The target is SsrA-binding protein from *Mycoplasmopsis agalactiae*, and the binder is a minibinder of 84 residues.

Target sequence: MKVISENRKGLYGYKIIEKHEAGISLLGWEVKSARAQTVNLTNSYIFFKKGELFLCNANFAKYMLLKVEEDRDRKLLMHKKEIIRLKNKLDRLSSTTIKPTKIYFNNKSKIKVEIALVQGMNRADKREDLKKRDNEKYMQKVKSNYL

Starting binder sequence: SYLSEEEIEELLEIADKKLAKAGIPEEIRQQALEAMRQMLEEAQEGYADPQDYAEPMRGMGLSEEQYLEIEALAYDLLAYMEQQ

Computed backbone of the complex, before any changes:
């Protein structure tokens, strides 16, 4: 396995629940960009559209003054059953989302994208905990000052 | 995504010209074009990985640059079909 790009910043504050390897639909120039390791996953995200998953806002560096969209949406290649299972988990589990983690050459030297089902530990758990503490303090202030 | 047999032939003619410009010998081009045809036919029924169809050409005395042109072209053909 040889990593092309990682999305470490996008995972800050999230707990990884599970990881999946997916293929990715690329144009020929994007394959050349991936083999040159000029891919950037910073600020990339996963979007559901019509039962498929897309890697969005991932930058593949162009070369030779190509007139192409470097940040175009790219379809992830996964079994339909896996996509449905992930969708069901997102609907069932609170504060979850799917994030791209890395793009790499796998054990067979194929270009793959790792995605992760993640849960917002810092946002959801921290917000709820702070909200509970703040609400208790706020209600005490309201009772003493206004009510 | 669906291509008629005529549309596939037109795409493969364009592909042959691109491979010829890359200096790829005719015998190797014909093998690559047949692999690409099989790739497009497989993709209409579901999913095809362009690398599976390009990889067999790697050991045919091609330069790395020539092999990459075959691989890139296979990806371009699949992407074109998916956009139709």
């Amino acid at each position: 396995m040889k990593v092309i790009s990682e999305n470490r910043k996008g995972l800050y504050g999230y707990k990884i629940i599970e990881k999946h390897e997916a293929g990715i639909s690329l144009l020929g120039w994007e394959v050349k960009s991936a083999r040159a390791q000029t891919v950037n996953l910073t600020n990339s995200y996963i979007f559901f559209k019509k039962g498929e998953l897309f890697l969005c806002n991932a930058n593949f560096a162009k070369y030779m003054l190509l007139k192409v969209e470097e940040d175009r949406d790219r379809k992830l290649l996964m079994h339909k059953k896996e996509i449905i299972r992930l969708k069901n988990k997102l609907d069932r589990l609170s504060s979850t989302t799917i994030k791209p983690t890395k793009i790499y050459f796998n054990n067979k030297s194929k270009i793959k994208v790792e995605i992760a089902l993640v849960q917002g530990m810092n946002r959801a758990d921290k917000r709820e905990d702070l909200k509970k503490r703040d609400n208790e303090k706020y209600m005490q202030k309201v009772k003493s000052n206004y009510l | 995504s669906y291509l008629s047999e005529e549309e596939i032939e037109e795409l493969l003619e364009i592909a042959d010209k691109k491979l010829a410009k890359a200096g790829i010998p005719e015998e190797i081009r014909q093998q690559a074009l047949e692999a690409m045809r099989q790739m497009l036919e497989e993709a209409q029924e579901g999913y095809a990985d362009p690398q599976d169809y390009a990889e067999p050409m790697r050991g045919m005395g091609l330069s790395e640059e020539q092999y990459l042109e075959i691989e890139a072209l296979a990806y371009d053909l699949l992407a074109y079909m998916e956009q139709q």

Every structure described here was predicted by computer, and every verdict on binding was drawn from those modelled interfaces, not from a laboratory measurement.

The first mutant carried D49T, in a loop of the binder. As a result of D49T, predicted affinity decreased, so the starting design remained the parent sequence. In that parent, the binder's Asp49 lay against the target's Lys110 and formed a salt bridge with it. Threonine has no charge, so it could not have kept the salt bridge, which probably explains the loss. The model did not place the mutant reliably enough for any new contacts of Thr49 to be read.

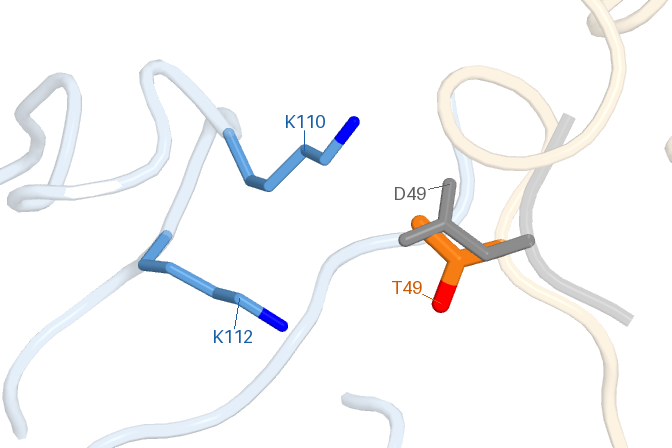
D49T in close-up, with the old side chain in gray, the new one in orange and the target's Lys110 and Lys112 in blue. In every panel, a dashed line is a polar contact in that particular model; the description keeps to bonds found in a majority of the models.

The second mutant combined D52E in the binder's third helix with L68V in its fourth. It was compared with the parent sequence, and its predicted binding was judged worse; neither mutation was kept. Asp52 had formed a salt bridge with the target's Lys110, while Leu68 had only light contact with the target's Lys32 and Arg35. Glutamate keeps the negative charge but is longer, and valine is a little smaller than leucine. Either change may have disturbed the fit, and because they were made together, the loss cannot be assigned to one of them.

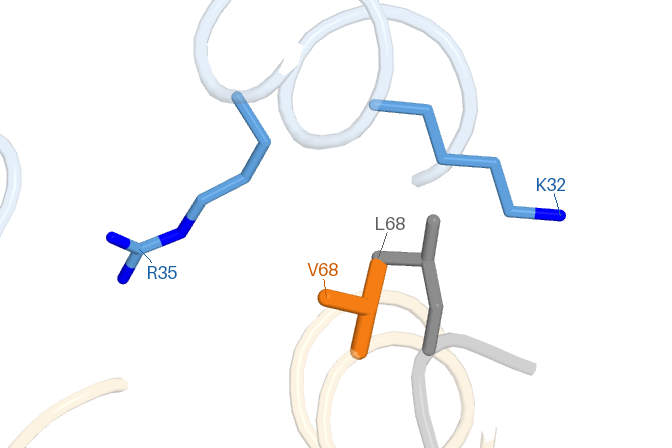
L68V in close-up, with the target's Lys32 and Arg35.

Next came E71R, in the fourth helix. Our calculations indicated that E71R strongly disfavored complex formation with the target, and the parent sequence was unchanged. Glu71 had rested against the target's Val31 and formed a salt bridge with its Arg35. Arginine reverses the charge, so a favorable pairing with Arg35 would be expected to become a repulsion between two positive groups. This is the likeliest reason for so large a predicted loss.

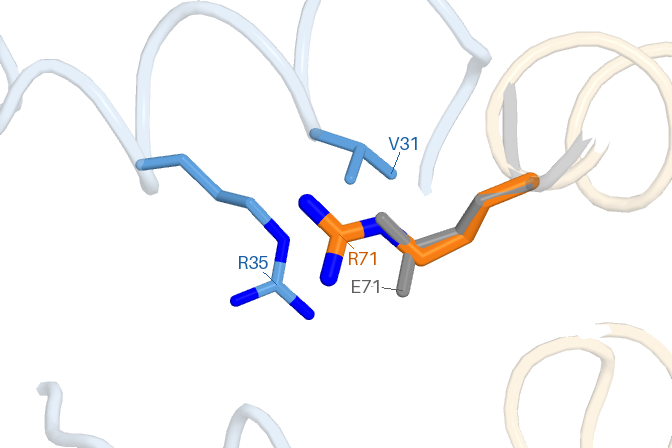
E71R in close-up, laid onto the parent's pose, with the target's Val31 and Arg35.

The fourth mutant returned to position 52 with a single mutation, D52W. Introducing D52W into the binder decreased its predicted affinity for the target, and Asp52 stayed in the parent sequence. Tryptophan is large, aromatic and uncharged, so it offered no replacement for the salt bridge between Asp52 and the target's Lys110. The loss of that charge is a reasonable explanation, although the mutant's own contacts could not be read with confidence.

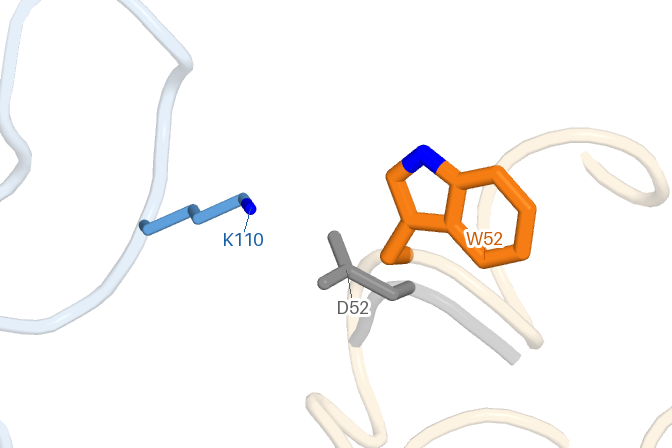
D52W in close-up, with the target's Lys110.

The fifth mutant paired D52L with L68K. For binding to the target, D52L/L68K was predicted to be very harmful, and the parent sequence stood. Leucine at position 52 again removed the charge that had faced the target's Lys110. At position 68, lysine put a positive charge near the target's Lys32 and Arg35, both also positive. Both changes run against the charges on the target and may have contributed, but this mutant cannot show how much each one mattered.

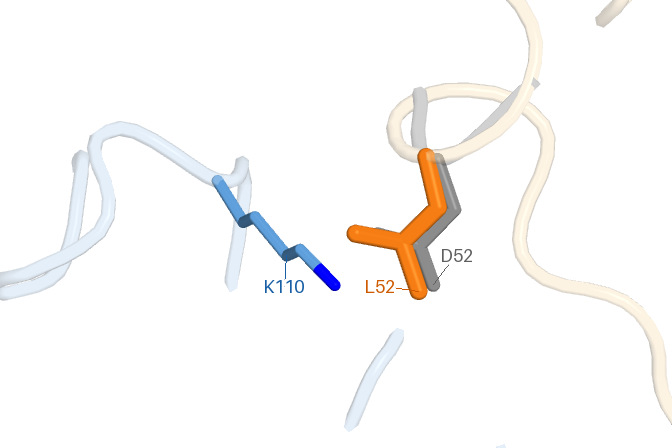
D52L in close-up, laid onto the parent's pose, with the target's Lys110.

The sixth mutant carried Y75N, in the fourth helix. As a result of Y75N, predicted affinity increased by a large margin, and Asn75 became part of the parent sequence. Tyr75 had lain against the target's Leu26 and Val31; Asn75 touched only Val31. Elsewhere, the binder's Gln51 gained a hydrogen bond to the target's Arg35. The direct contacts at position 75 therefore shrank while the prediction improved, and they do not explain the gain. A smaller polar side chain may simply suit this spot better than a bulky aromatic one.

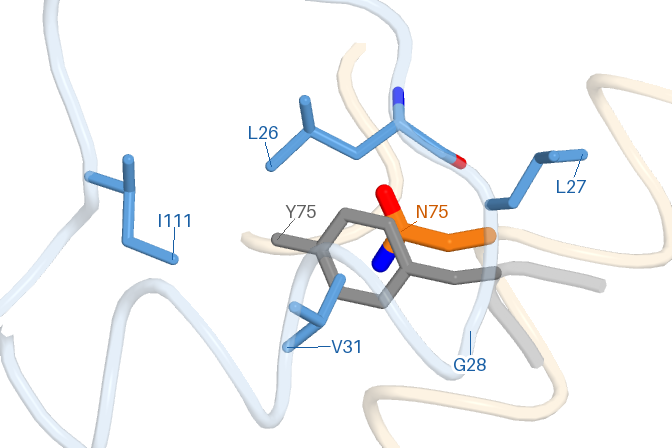
Y75N in close-up, with the target's Leu26, Leu27, Gly28, Val31 and Ile111.

The seventh mutant joined Y47L, in the same loop as Asp49, to N75Y, which restored the original tyrosine. It was compared with the parent sequence, and its predicted binding was judged far worse; both mutations were dropped. Tyr47 had lain against the target's Leu77, Met78 and His79, whereas Leu47 made only faint contact with Met78 and His79. Tyr75 regained Leu26, but Gln51 lost its hydrogen bond to Arg35. Asp49 formed a salt bridge with Lys110 yet lost its contact with Leu77. The smaller side chain at 47 and the bulkier one at 75 are both possible causes, and this mutant does not separate them.

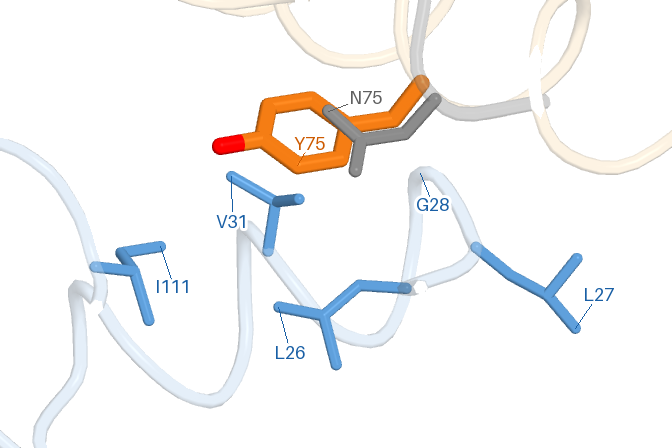
N75Y in close-up, with the target's Leu26, Leu27, Gly28, Val31 and Ile111.

In the eighth mutant, N75Y was combined with E42K, in the second helix. Our calculations indicated that E42K/N75Y disfavored complex formation with the target, so Glu42 and Asn75 remained. Neither Glu42 nor Lys42 had a steady contact with the target. Tyr75 again reached both Leu26 and Val31, while Tyr47 lost its contacts with Met78 and His79. With position 42 away from the interface, the return of the bulky tyrosine is the more likely source of the loss, though a less direct effect of the charge change cannot be excluded.

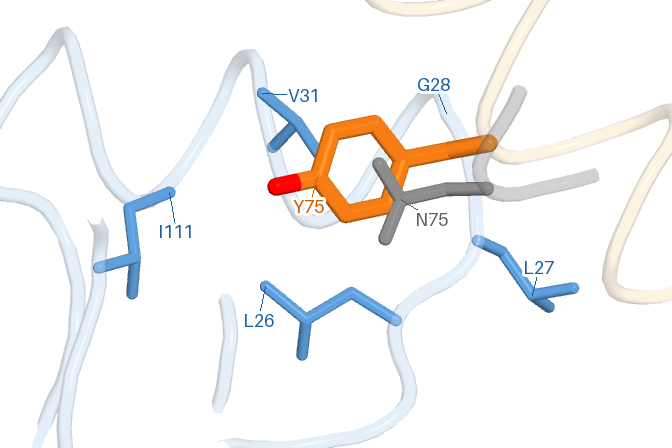
N75Y in close-up, from the mutant that also carried E42K, with the target's Leu26, Leu27, Gly28, Val31 and Ile111.

The ninth mutant combined Q51K, in the third helix, with E71R. Introducing Q51K/E71R into the binder greatly decreased its predicted affinity for the target, and the parent sequence was retained. Gln51 had made hydrogen bonds to the target's Arg35 and to the backbone of its Ile111, and it also lay against Lys110 and Ile111. Lysine brings a positive charge to this already positive neighborhood, and E71R does the same beside Arg35. Since E71R alone had already been predicted to be very damaging, the separate effect of Q51K remains unknown.

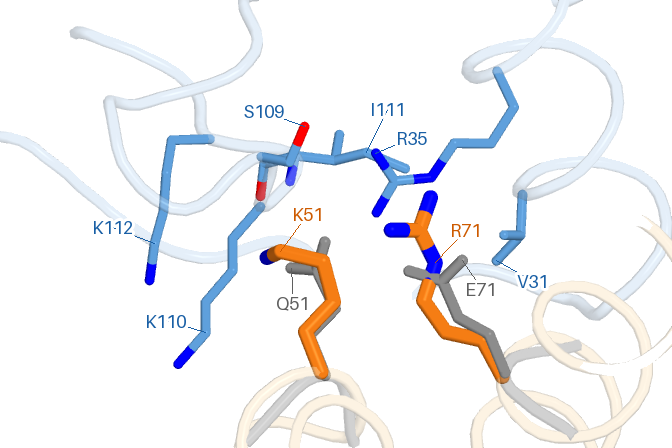
Q51K and E71R in close-up, laid onto the parent's pose, with the target's Val31, Arg35, Ser109, Lys110, Ile111 and Lys112.

The tenth mutant brought Y47L back, this time with M60K, in another loop. For binding to the target, Y47L/M60K was predicted to be beneficial, and both mutations were carried forward. Here Leu47 kept all the neighbors that Tyr47 had: Leu77, Met78 and His79. Position 60 had no steady contact with the target before or after the change. Leucine is nonpolar and evidently large enough to cover this patch in the model, which may have helped, but the gain belongs to the pair. The result also suggests that Y47L need not have caused the loss seen when it was combined with N75Y.

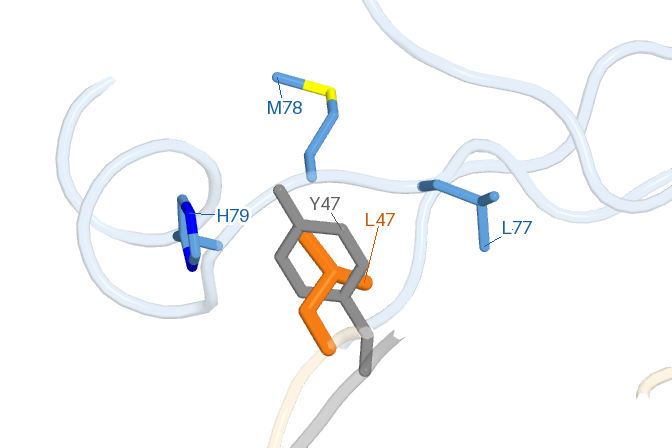
Y47L in close-up, with the target's Leu77, Met78 and His79.

The eleventh mutant carried Q44M, in the second helix, and E82L, near the end of the fourth. As a result of Q44M/E82L, predicted affinity increased, and both mutations entered the parent sequence. Glu82 had made a hydrogen bond to the target's Ser25 and a salt bridge with its Lys75; Leu82 kept only light contact with Ser25, Lys75 and Leu77. Position 44 touched nothing steadily in either case. Meanwhile, the binder's Glu55 came to rest on Lys110 and its Leu78 on Leu77. Those new contacts may have outweighed the lost polar ones, but they do not settle which mutation was responsible.

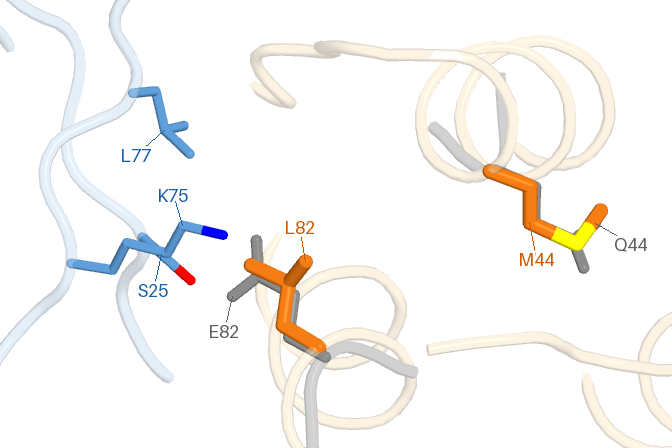
Q44M and E82L in close-up, with the target's Ser25, Lys75 and Leu77.

The twelfth mutant paired E55Q, in the third helix, with N75D. It was compared with the parent sequence, and its predicted binding was judged far worse; Glu55 and Asn75 were kept. Gln55 actually gained contacts, lying against Lys108 and Lys110 and hydrogen bonding to the backbone of Lys108. Asp75 still touched Val31. Elsewhere, Gln51 lost its hydrogen bond to Arg35, Asp49 its contact with Leu77, and Leu68 its contact with Lys32. One mutation removed a negative charge near lysines and the other added one at position 75, so either could have contributed.

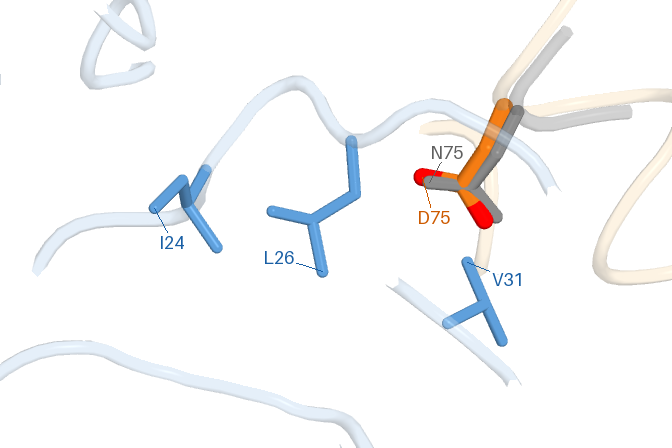
N75D in close-up, with the target's Ile24, Leu26 and Val31.

The thirteenth mutant joined R58Y, in the third helix, to N75Y. Our calculations indicated that R58Y/N75Y strongly disfavored complex formation with the target, and neither mutation was kept. The binder's Arg58 had sat close to the target's Arg35, a pairing of like charges that might seem worth removing. Tyr58, however, made no steady contact. Tyr75 again covered Leu26 and Val31, and Gln51 lost its hydrogen bond to Arg35 and its contact with Ile111. The returning tyrosine is a plausible cause, given the earlier mutants, but R58Y was never tested apart from it.

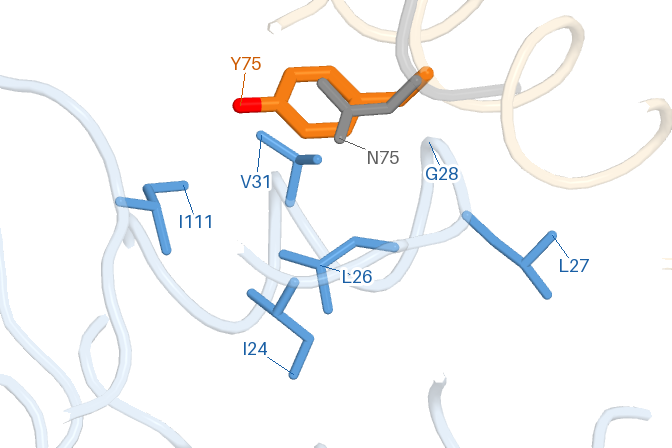
N75Y in close-up, from the mutant that also carried R58Y, with the target's Ile24, Leu26, Leu27, Gly28, Val31 and Ile111.

The fourteenth mutant carried D76E and A79E, both in the fourth helix. Introducing D76E/A79E into the binder decreased its predicted affinity for the target, so the parent sequence stayed as it was. Glu76 kept the hydrogen bond that Asp76 had made to the backbone of the target's Gly28, and it added contact with Leu27. Glu79 replaced a lightly touching alanine with a hydrogen bond to Ser25, contact with Leu27 and a salt bridge with the target's Arg72. On paper this is a richer interface, and the contacts do not explain why it was predicted to bind less well.

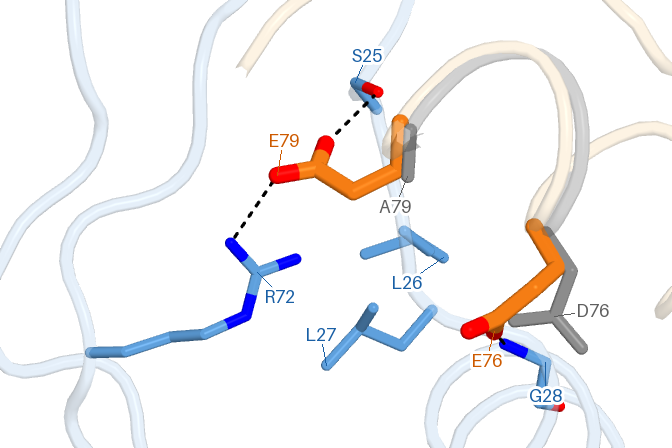
D76E and A79E in close-up, with the target's Ser25, Leu26, Leu27, Gly28 and Arg72.

The fifteenth mutant carried D52S alone. For binding to the target, D52S was predicted to be very harmful, and Asp52 was retained. Serine is small and polar but uncharged, so it could not replace the salt bridge with the target's Lys110. Since the uncharged tryptophan had also been predicted to weaken binding on its own, the missing negative charge is a consistent explanation.

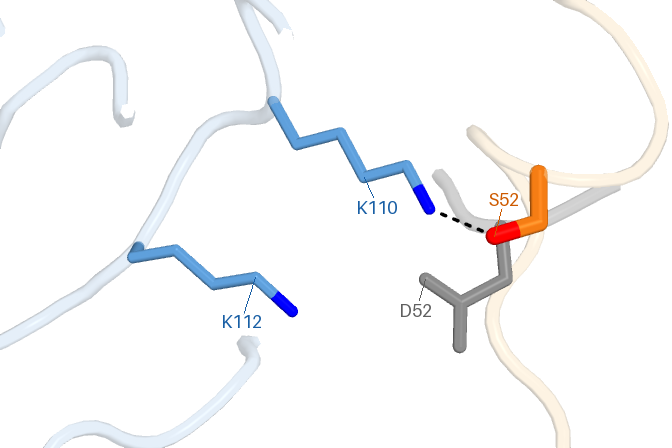
D52S in close-up, with the target's Lys110 and Lys112.

The sixteenth mutant combined D52E with E71R. As a result of D52E/E71R, predicted affinity fell sharply, and the parent sequence was unchanged. Glutamate at position 52 keeps the negative charge, but Arg71 again placed a positive charge near the target's Arg35. That clash of like charges probably accounts for much of the loss, as E71R had been predicted to be very damaging by itself. Whether D52E added to it cannot be told.

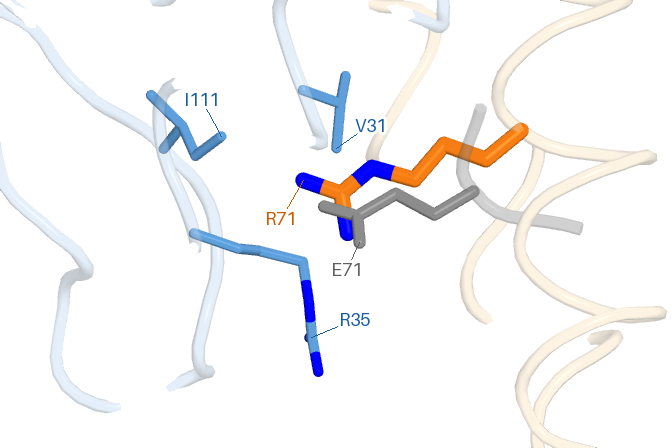
E71R in close-up, from the mutant that also carried D52E, with the target's Val31, Arg35 and Ile111.

The seventeenth mutant carried N75F. It was compared with the parent sequence, and its predicted binding was judged worse, so Asn75 remained. Phe75 lay against both Leu26 and Val31, more than Asn75 had managed, and Glu55 gained a salt bridge with Lys110. Against that, Asp49 lost its contact with Leu77 and Leu68 its contact with Lys32. As with tyrosine, a bulky aromatic side chain gained local contact without a predicted benefit, which suggests that its size does not suit this position.

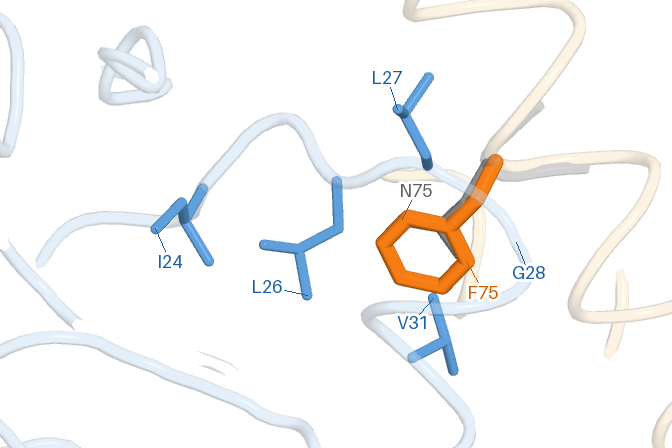
N75F in close-up, with the target's Ile24, Leu26, Leu27, Gly28 and Val31.

The best design overall was therefore the parent sequence that came out of the eleventh mutant. It differs from the starting design by Q44M, Y47L, M60K, Y75N and E82L, and its predicted binding was far better than that of the start.

Final binder sequence: SYLSEEEIEELLEIADKKLAKAGIPEEIRQQALEAMRQMLEEAMEGLADPQDYAEPMRGKGLSEEQYLEIEALANDLLAYMLQQ

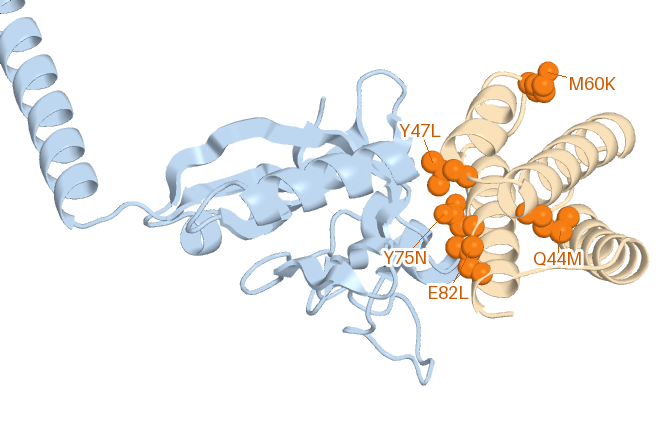
The whole final complex, with the target in pale blue, the binder in pale orange and the side chains changed from the start shown as orange spheres.

What this target wants from a binder, as far as the predictions go, is well-placed negative charge facing its lysines and arginines. Position 52 is the clearest case: the predictions favor aspartate opposite Lys110, and both uncharged replacements tested alone, tryptophan and serine, were expected to weaken binding. Glutamate there appeared only alongside other mutations, so it remains unresolved. Position 71 favors glutamate, which pairs with Arg35 and touches Val31; arginine was predicted to be very damaging there, alone and in both combinations. Position 49 also favors aspartate over threonine, and in the final model it pairs with Lys112.

Position 75 favors asparagine. Tyrosine and phenylalanine touched more of the target yet were predicted to be worse, a reminder that added contact is not the same as better binding. Aspartate also fared badly there, but only together with E55Q. At position 47, a nonpolar leucine can cover Leu77, Met78 and His79, though its gain came with M60K. Leucine at position 82 was likewise favored only together with Q44M, even though it gave up a salt bridge, so not every charged pair appears essential.

Gln51, which bonds to Arg35 and to the backbone of Ile111, and Asp76, which bonds to the backbone of Gly28, are best left alone until each is tested singly. Above all, the predictions advise against placing new positive charge beside Arg35 and against giving up the aspartate that faces Lys110.